Engineer: The site on large ribosomal subunit protein bL28 from Maricaulis maris poses a mixed chemical problem: a strand with backbone groups to pair, a neighbouring helix, and acidic side chains among hydrophobic ones.

The target is: MARRCELTGTGVLTGNNVSHAQNKSRRRFLPNLCDVTLASEKLGRGFKLRVAAKALRSVDHVGGLDVYLLKARDEKLSDKALKIKRDLKKAMAA

The starting nanobody is: EVQLLESGGGEVQPGGSLRLSCAASGFTFSDSGMSWYRQAPGKQREWVSVISSRGGTAYAESVKGRFTISRDNAKNTLYLQMSSLRAEDTAVYYCAKLKYQYAVSNPEYWGQGTLVTVKP

Predicted structure:
């Protein structure tokens, strides 16, 4: 089961994190994944991405997908995001 | 209350030009990403163009080089300059306010639409 943020690669833990007989004392983390299309100014197109809400807010804060990808360290990006970043760098170098 | 009011639609010959306007109120226009969409008869609404609060732009492939999105923050107005119009551009055009910059799939608020007809 591959429910991962397509920007950061952070996964969603799947399975039984909540006991049916359990009281409210247990905690679990369920990052919200949003299906969004993020437009790239430099690449001139939209990208359909499944993105954690936290990552989407980060993209918004820095001013868009292009700025986000250029500022992020490669090891902090998903494989899909790295491909977009490489295409972005090619477009800027041409 | 957020309001988006499109205008400028009408009939035009192929190869012609139109300028659409969207008057915005009820929010801080200068801080918002804005987009245009269109819906042709019998088709799903599709994204056309986006402009960020900082003026960066992107376009759907079908309109690149023919349409230009712009904004006038002093007038709280979004524009779409359309040129080299084709029959496939016939649609109701919608202005929309985005929740997040460049996030074009789920706009926060929509206008009522303005009809553009490109006569054969």
């Amino acid at each position: 089961m591959a429910r991962r943020c397509e920007l950061t690669g952070t996964g969603v833990l799947t399975g039984n994190n909540v006991s049916h007989a359990q009281n409210k004392s247990r905690r679990r983390f369920l990052p919200n994944l949003c299906d969004v299309t993020l437009a790239s100014e430099k690449l001139g197109r939209g990208f359909k991405l499944r993105v954690a809400a936290k990552a989407l807010r980060s993209v918004d804060h820095v001013g868009g997908l292009d700025v986000y990808l250029l500022k992020a360290r490669d090891e902090k990006l998903s494989d899909k995001a790295l491909k977009i970043k490489r295409d972005l760098k090619k477009a800027m170098a041409a | 209350e957020v309001q988006l009011l499109e205008s400028g639609g009408g009939e035009v010959q192929p190869g012609g030009s139109l300028r659409l306007s969207c008057a915005a109120s009820g929010f801080t226009f200068s801080d918002s990403g804005m987009s245009w969409y269109r819906q042709a008869p019998g088709k799903q609404r599709e994204w056309v163009s986006v402009i960020s609060s900082r003026g960066g732009t992107a376009y759907a492939e079908s309109v690149k080089g023919r349409f230009t999105i712009s904004r006038d923050n002093a007038k709280n107005t979004l524009y779409l300059q359309m040129s080299s119009l084709r029959a496939e551009d016939t649609a109701v055009y919608y202005c929309a306010k985005l929740k997040y910059q460049y996030a074009v799939s789920n706009p926060e608020y929509w206008g009522q639409g303005t009809l553009v007809t490109v006569k054969p």

How do they meet?

Analyst: All structures and outcomes here are computed, so they are plausible but unconfirmed by measurement. Numbering is sequential along each chain. In the binder's CDR3 loop, Tyr102 and Val104 pair backbone to backbone with target Ala39 and Thr37, and Ser105 hydrogen-bonds to the Thr37 backbone. Binder Tyr100 and Gln101 meet the helix, while framework Lys64 contacts target Gly44.

Engineer: What does p.Tyr100Arg/p.Gln101Gly do?

Analyst: It ranks far lower than the start. Tyr100 normally rests against target Leu56 and Asp60, and Gln101 makes a backbone hydrogen bond to Asp60. The mutant has no reliable pose, perhaps through lost aromatic packing, a looser loop, or both.

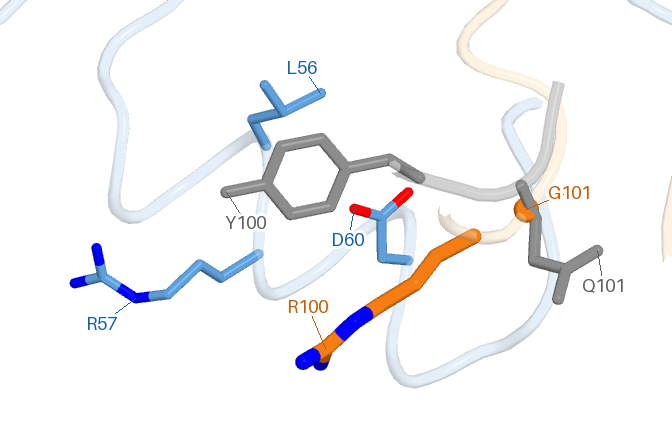
The p.Tyr100Arg/p.Gln101Gly swaps, old side chains gray and new orange, with target Leu56, Arg57 and Asp60 in blue. Dashes in these pictures mark polar contacts in a single prediction; the text follows the consensus of the predictions, so the two can differ.

Engineer: And p.Arg54Thr/p.Val104Ile?

Analyst: It outperforms the start in silico and becomes the working design. Ile104 keeps the pairing with target Thr37, and its extra carbon extends the packing to Ala39, which binder Trp47 stops touching. Thr54 gives up arginine's marginal contact with target Val62 and Gly63. Either swap could contribute.

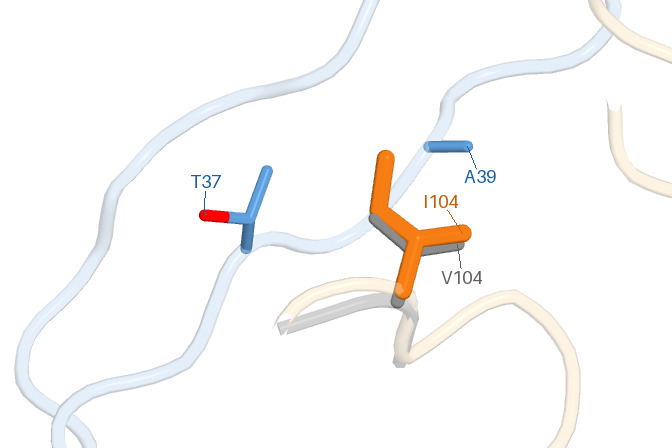
The p.Val104Ile swap beside target Thr37 and Ala39.

Engineer: What about p.Tyr102Ile/p.Ala103Phe?

Analyst: It is predicted to bind far worse than the working design. Tyr102 lies against target Ala39, Glu41 and Gly64 and hydrogen-bonds to Glu41, while Ala103 grazes Thr37 and Leu38. The mutant cannot be placed confidently, so its contacts offer no explanation.

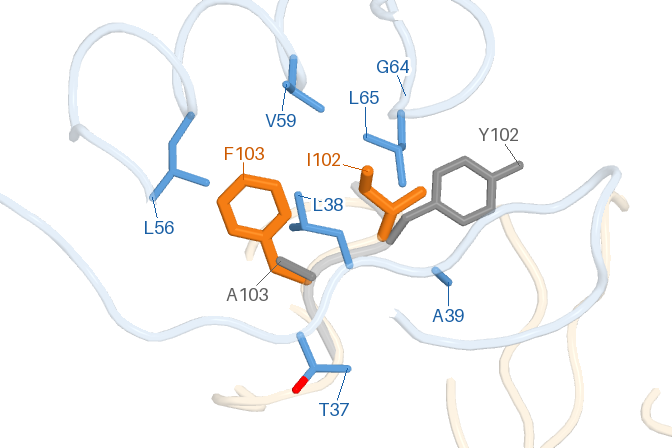
The p.Tyr102Ile/p.Ala103Phe swaps near target Leu38, Ala39 and Gly64.

Engineer: How does p.Tyr102Asn/p.Ile104Gln fare?

Analyst: It ranks far lower, with no dependable pose. Two side chains that cover the target strand become polar amides, which probably cost more to pull out of water.

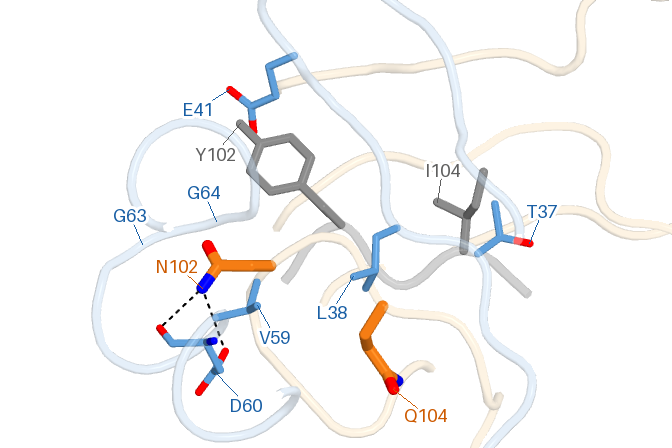
The p.Tyr102Asn/p.Ile104Gln swaps with target Thr37, Glu41 and Gly64.

Engineer: And p.Tyr102Phe/p.Ile104Val?

Analyst: This is expected to be a weaker binder. Both backbone pairings survive, but Phe102, lacking the hydroxyl, loses the hydrogen bond to target Glu41 and the contact with Gly64. Val104 no longer reaches target Ala39. Backbone pairing alone seems insufficient.

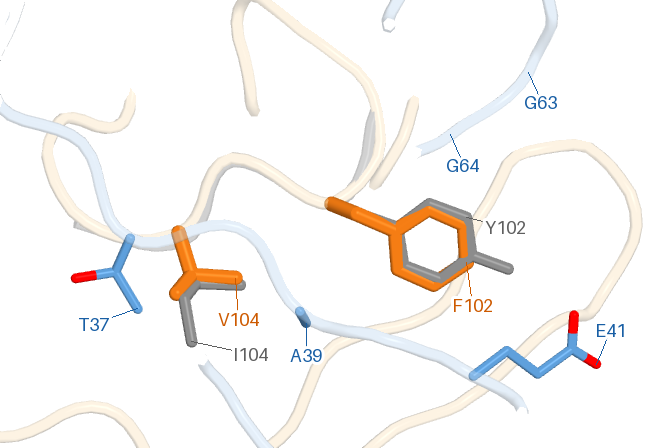
The p.Tyr102Phe/p.Ile104Val swaps beside target Thr37, Ala39 and Glu41.

Engineer: What happens with p.Ala103Lys/p.Ser105Arg?

Analyst: The pair is predicted to be strongly deleterious. Ser105 sits against target Val36 and Thr37, and no credible pose remains after the swaps. Two long, charged side chains may fit poorly along this partly hydrophobic stretch.

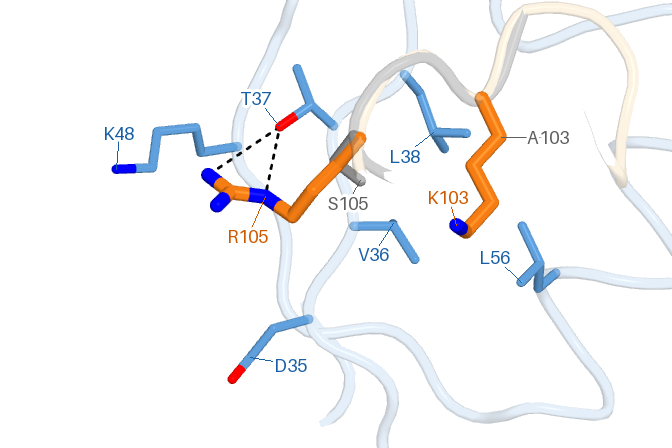
The p.Ala103Lys/p.Ser105Arg swaps near target Val36, Thr37 and Leu38.

Engineer: And p.Ala103Asn/p.Ser105Tyr at the same positions?

Analyst: It underperforms greatly in silico. Asn103 gains a hydrogen bond to target Asp60, and Tyr105 lies against Val36 and Leu56 but lacks serine's bond to Thr37. Binder Lys64 and Gln101 also lose their hydrogen bonds. New contacts around target Gly44 and Arg45 apparently do not compensate.

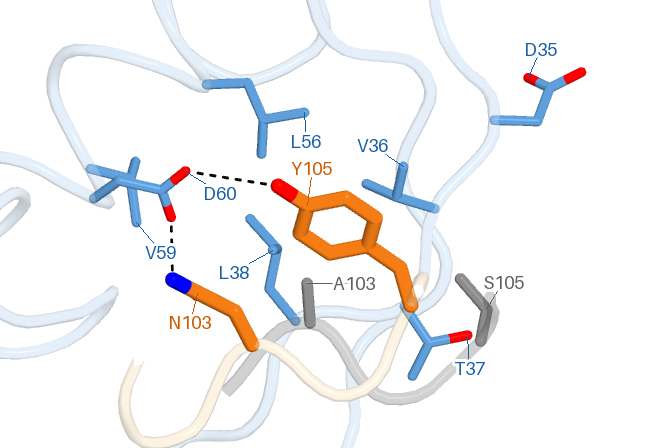
The p.Ala103Asn/p.Ser105Tyr swaps with target Val36, Leu56 and Asp60.

Engineer: What does p.Ala58Gly/p.Tyr102Ala do?

Analyst: It ranks far lower. Ala102 retains the backbone bond to target Ala39 but loses all the ring's packing and the bond to Glu41. Binder position 58, in CDR2, stays peripheral. The missing tyrosine is a plausible cause, though glycine could also loosen CDR2.

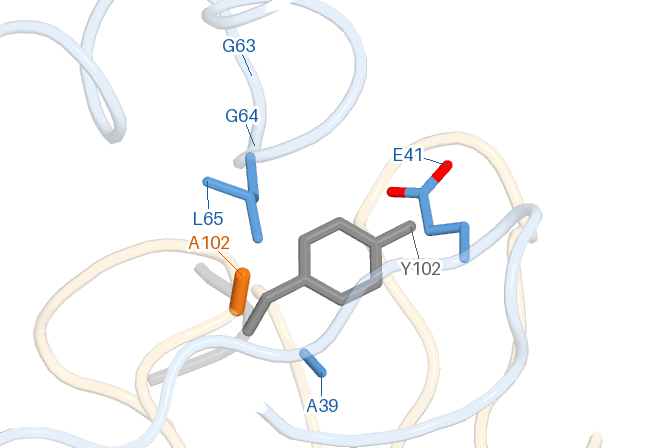
The p.Tyr102Ala swap beside target Ala39, Glu41 and Gly64.

Engineer: How about p.Ile104Ser/p.Ser105Thr?

Analyst: This mutant is predicted to bind far worse. The pose shifts, both new residues merely skim the strand, and binder Tyr102 loses its bonds to target Ala39 and Glu41. The original side chains may help hold the backbone in register.

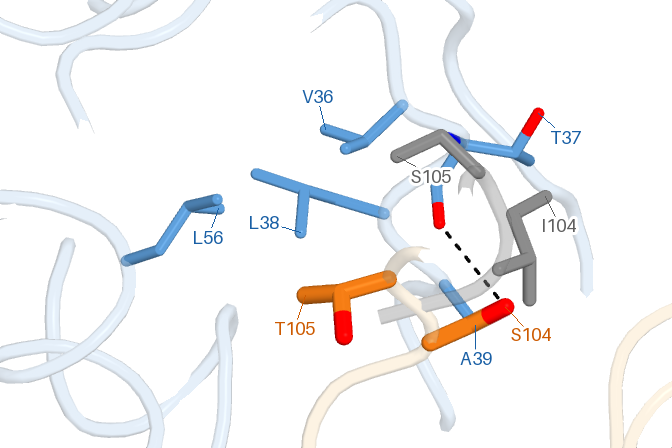
The p.Ile104Ser/p.Ser105Thr swaps along target Val36 to Ala39, with the old binder laid onto the new pose.

Engineer: And p.Ala58Leu/p.Gln101Lys?

Analyst: It ranks far lower. Leu58 packs against target Ala39, Gly44 and Arg45, whereas alanine makes only faint contact. Lys101 touches target Asp60 without the former backbone bond, and binder Lys64 and Tyr102 lose their bonds to Gly44 and Glu41. The added packing seems a poor trade.

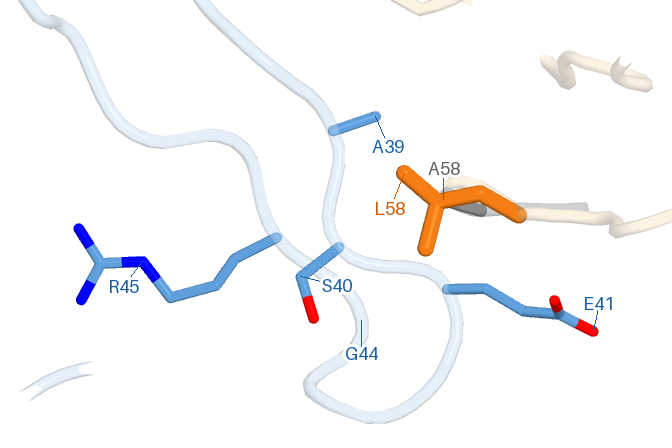
The p.Ala58Leu swap near target Ala39, Gly44 and Arg45.

Engineer: What of p.Ile104Phe/p.Asn106Ser?

Analyst: A much weaker binder is expected, and no pose is trustworthy. A ring may be too bulky where isoleucine fits over target Thr37 and Ala39. Asn106 only brushes target Asp35, but could help shape the loop.

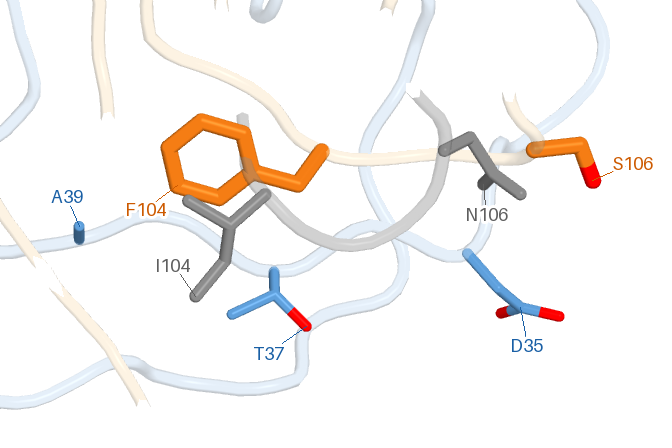
The p.Ile104Phe/p.Asn106Ser swaps with target Asp35, Thr37 and Ala39.

Engineer: And p.Ala58Leu/p.Tyr102Lys?

Analyst: It is predicted to be strongly deleterious. Lys102 keeps the backbone pairing and forms a salt bridge with target Glu41, but lacks the ring's packing on Glu41 and Gly64. Leu58 again lodges against target Gly44 while binder Lys64 loses its bond there, suggesting they compete.

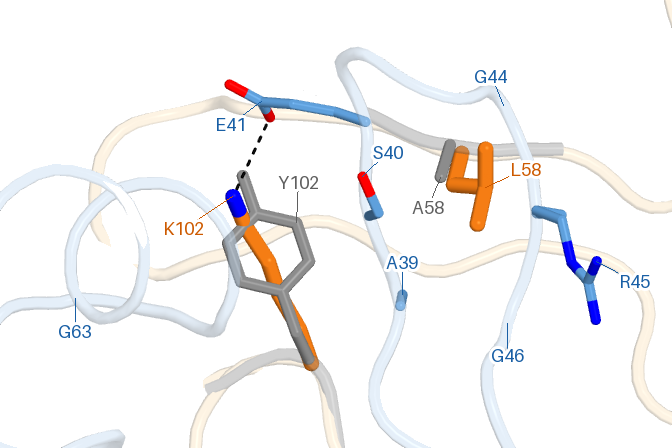
The p.Ala58Leu/p.Tyr102Lys swaps beside target Ala39, Glu41 and Gly44.

Engineer: How does p.Thr57Asn/p.Ala103Leu fare?

Analyst: It ranks higher and becomes the working design, with Thr54 and Ile104 retained. Leu103 settles against target Val36 and Leu38, where alanine hardly reaches the strand. Binder position 57 remains in faint contact with target Glu41. Burying hydrophobic surface is the likely benefit, although this pair does not separate the swaps.

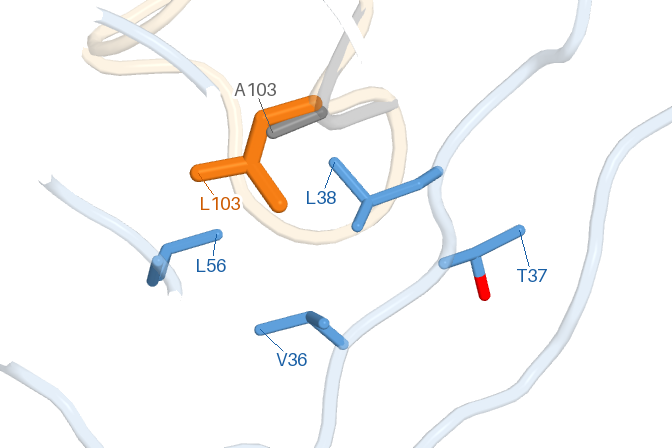
The p.Ala103Leu swap with target Val36, Leu38 and Leu56.

Engineer: What about p.Ile104Leu/p.Ser105Leu?

Analyst: It greatly underperforms the new working design in silico. The pose shifts: Leu105 takes over the pairing with target Thr37, Leu104 moves against Leu38, Leu56 and Val59, and binder Tyr102 leaves Ala39. The loop appears to slip out of register.

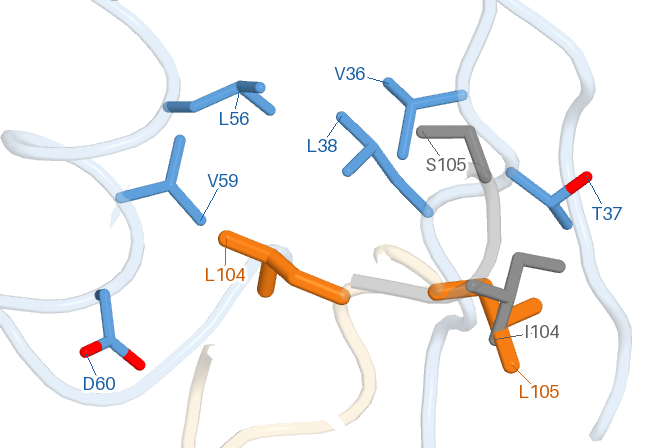
The p.Ile104Leu/p.Ser105Leu swaps near target Thr37, Leu38 and Leu56, with the old binder laid onto the new pose.

Engineer: And p.Gly56Ser/p.Leu103Phe?

Analyst: Predicted binding is far worse, with no convincing placement. Phenylalanine may not fit where leucine meets target Val36 and Leu38. Binder Gly56 scarcely touches target Glu41, though replacing it could strain CDR2.

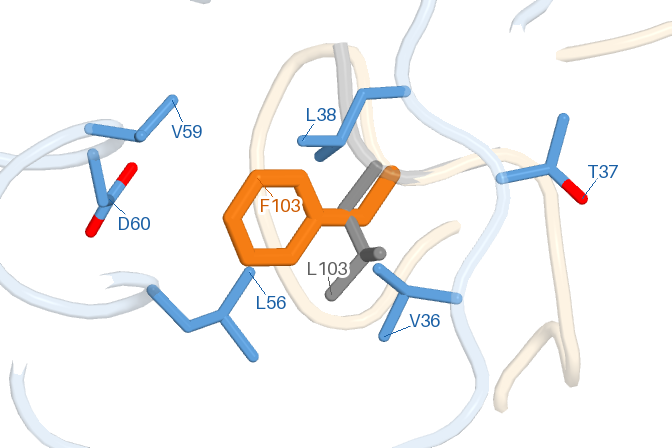
The p.Leu103Phe swap beside target Val36, Leu38 and Leu56.

Engineer: What does p.Asn57Thr/p.Tyr102Leu do?

Analyst: It ranks far lower. Leu102 keeps the backbone pairing and packs against target Ala39 and Glu41, but loses the Glu41 hydrogen bond and the Gly64 contact. Binder position 57 stays marginal. A new bond from binder Ser52 to Glu41 apparently cannot make up the difference.

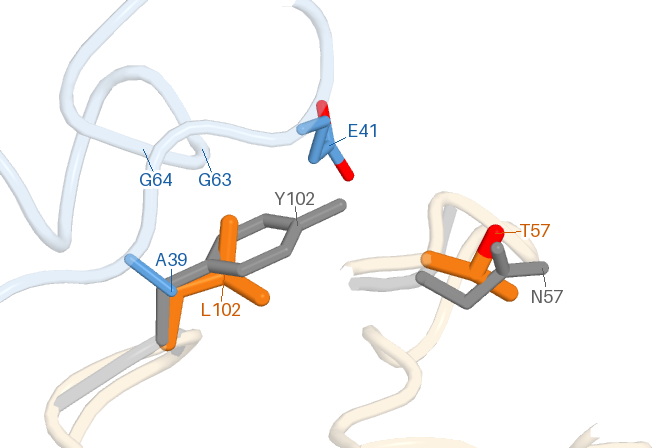
The p.Asn57Thr/p.Tyr102Leu swaps with target Ala39, Glu41 and Gly64.

Engineer: And p.Tyr100Asn/p.Ile104Val?

Analyst: It is expected to be a much weaker binder. Asn100 exchanges packing on target Leu56 and Asp60 for a hydrogen bond to Asp60, while binder Gln101 loses its own. Neither Val104 nor Tyr102 now packs against target Ala39, so the fit seems looser on both helix and strand.

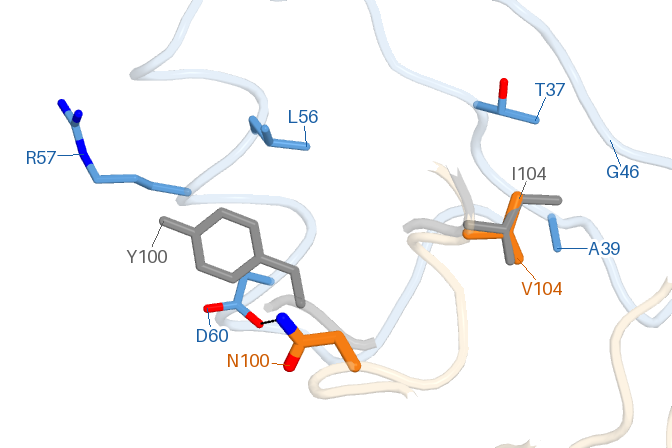
The p.Tyr100Asn/p.Ile104Val swaps near target Ala39, Leu56 and Asp60.

Engineer: Which design ranks highest overall?

Analyst: The one carrying p.Arg54Thr/p.Thr57Asn/p.Ala103Leu/p.Val104Ile. It is predicted to bind better than the start, with moderate confidence in the interface.

Its sequence is: EVQLLESGGGEVQPGGSLRLSCAASGFTFSDSGMSWYRQAPGKQREWVSVISSTGGNAYAESVKGRFTISRDNAKNTLYLQMSSLRAEDTAVYYCAKLKYQYLISNPEYWGQGTLVTVKP

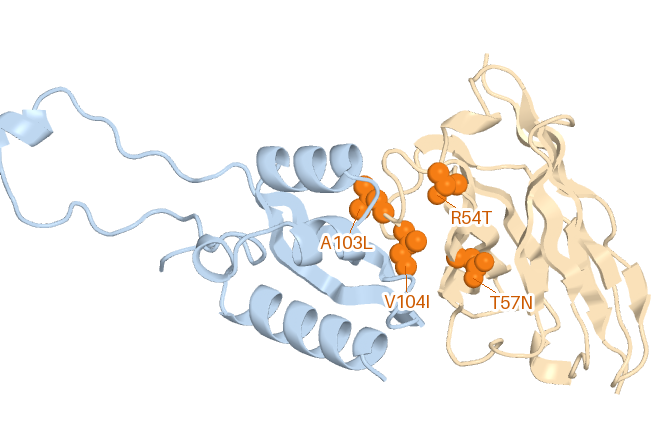
The final complex, target pale blue and binder pale orange, with side chains that differ from the start as orange spheres.

Engineer: So what does this target want from a binder?

Analyst: The predictions favor a CDR3 that pairs with the target strand through the backbones of positions 102 and 104. They prefer tyrosine at 102, combining ring packing with a hydrogen bond to target Glu41; leucine at 103, against Val36 and Leu38; isoleucine at 104, spanning Thr37 and Ala39; and a small serine at 105, bonding to the Thr37 backbone. Around that core, they favor keeping binder Tyr100 and Gln101 on the helix and Lys64 on target Gly44.

Because the swaps come in pairs, these individual preferences are inferences. The predictions argue against replacing either tyrosine, putting aromatic or long charged side chains at 103 to 105, making 104 polar, or placing leucine at binder position 58. Added packing appears to help when the existing hydrogen bonds and strand register survive.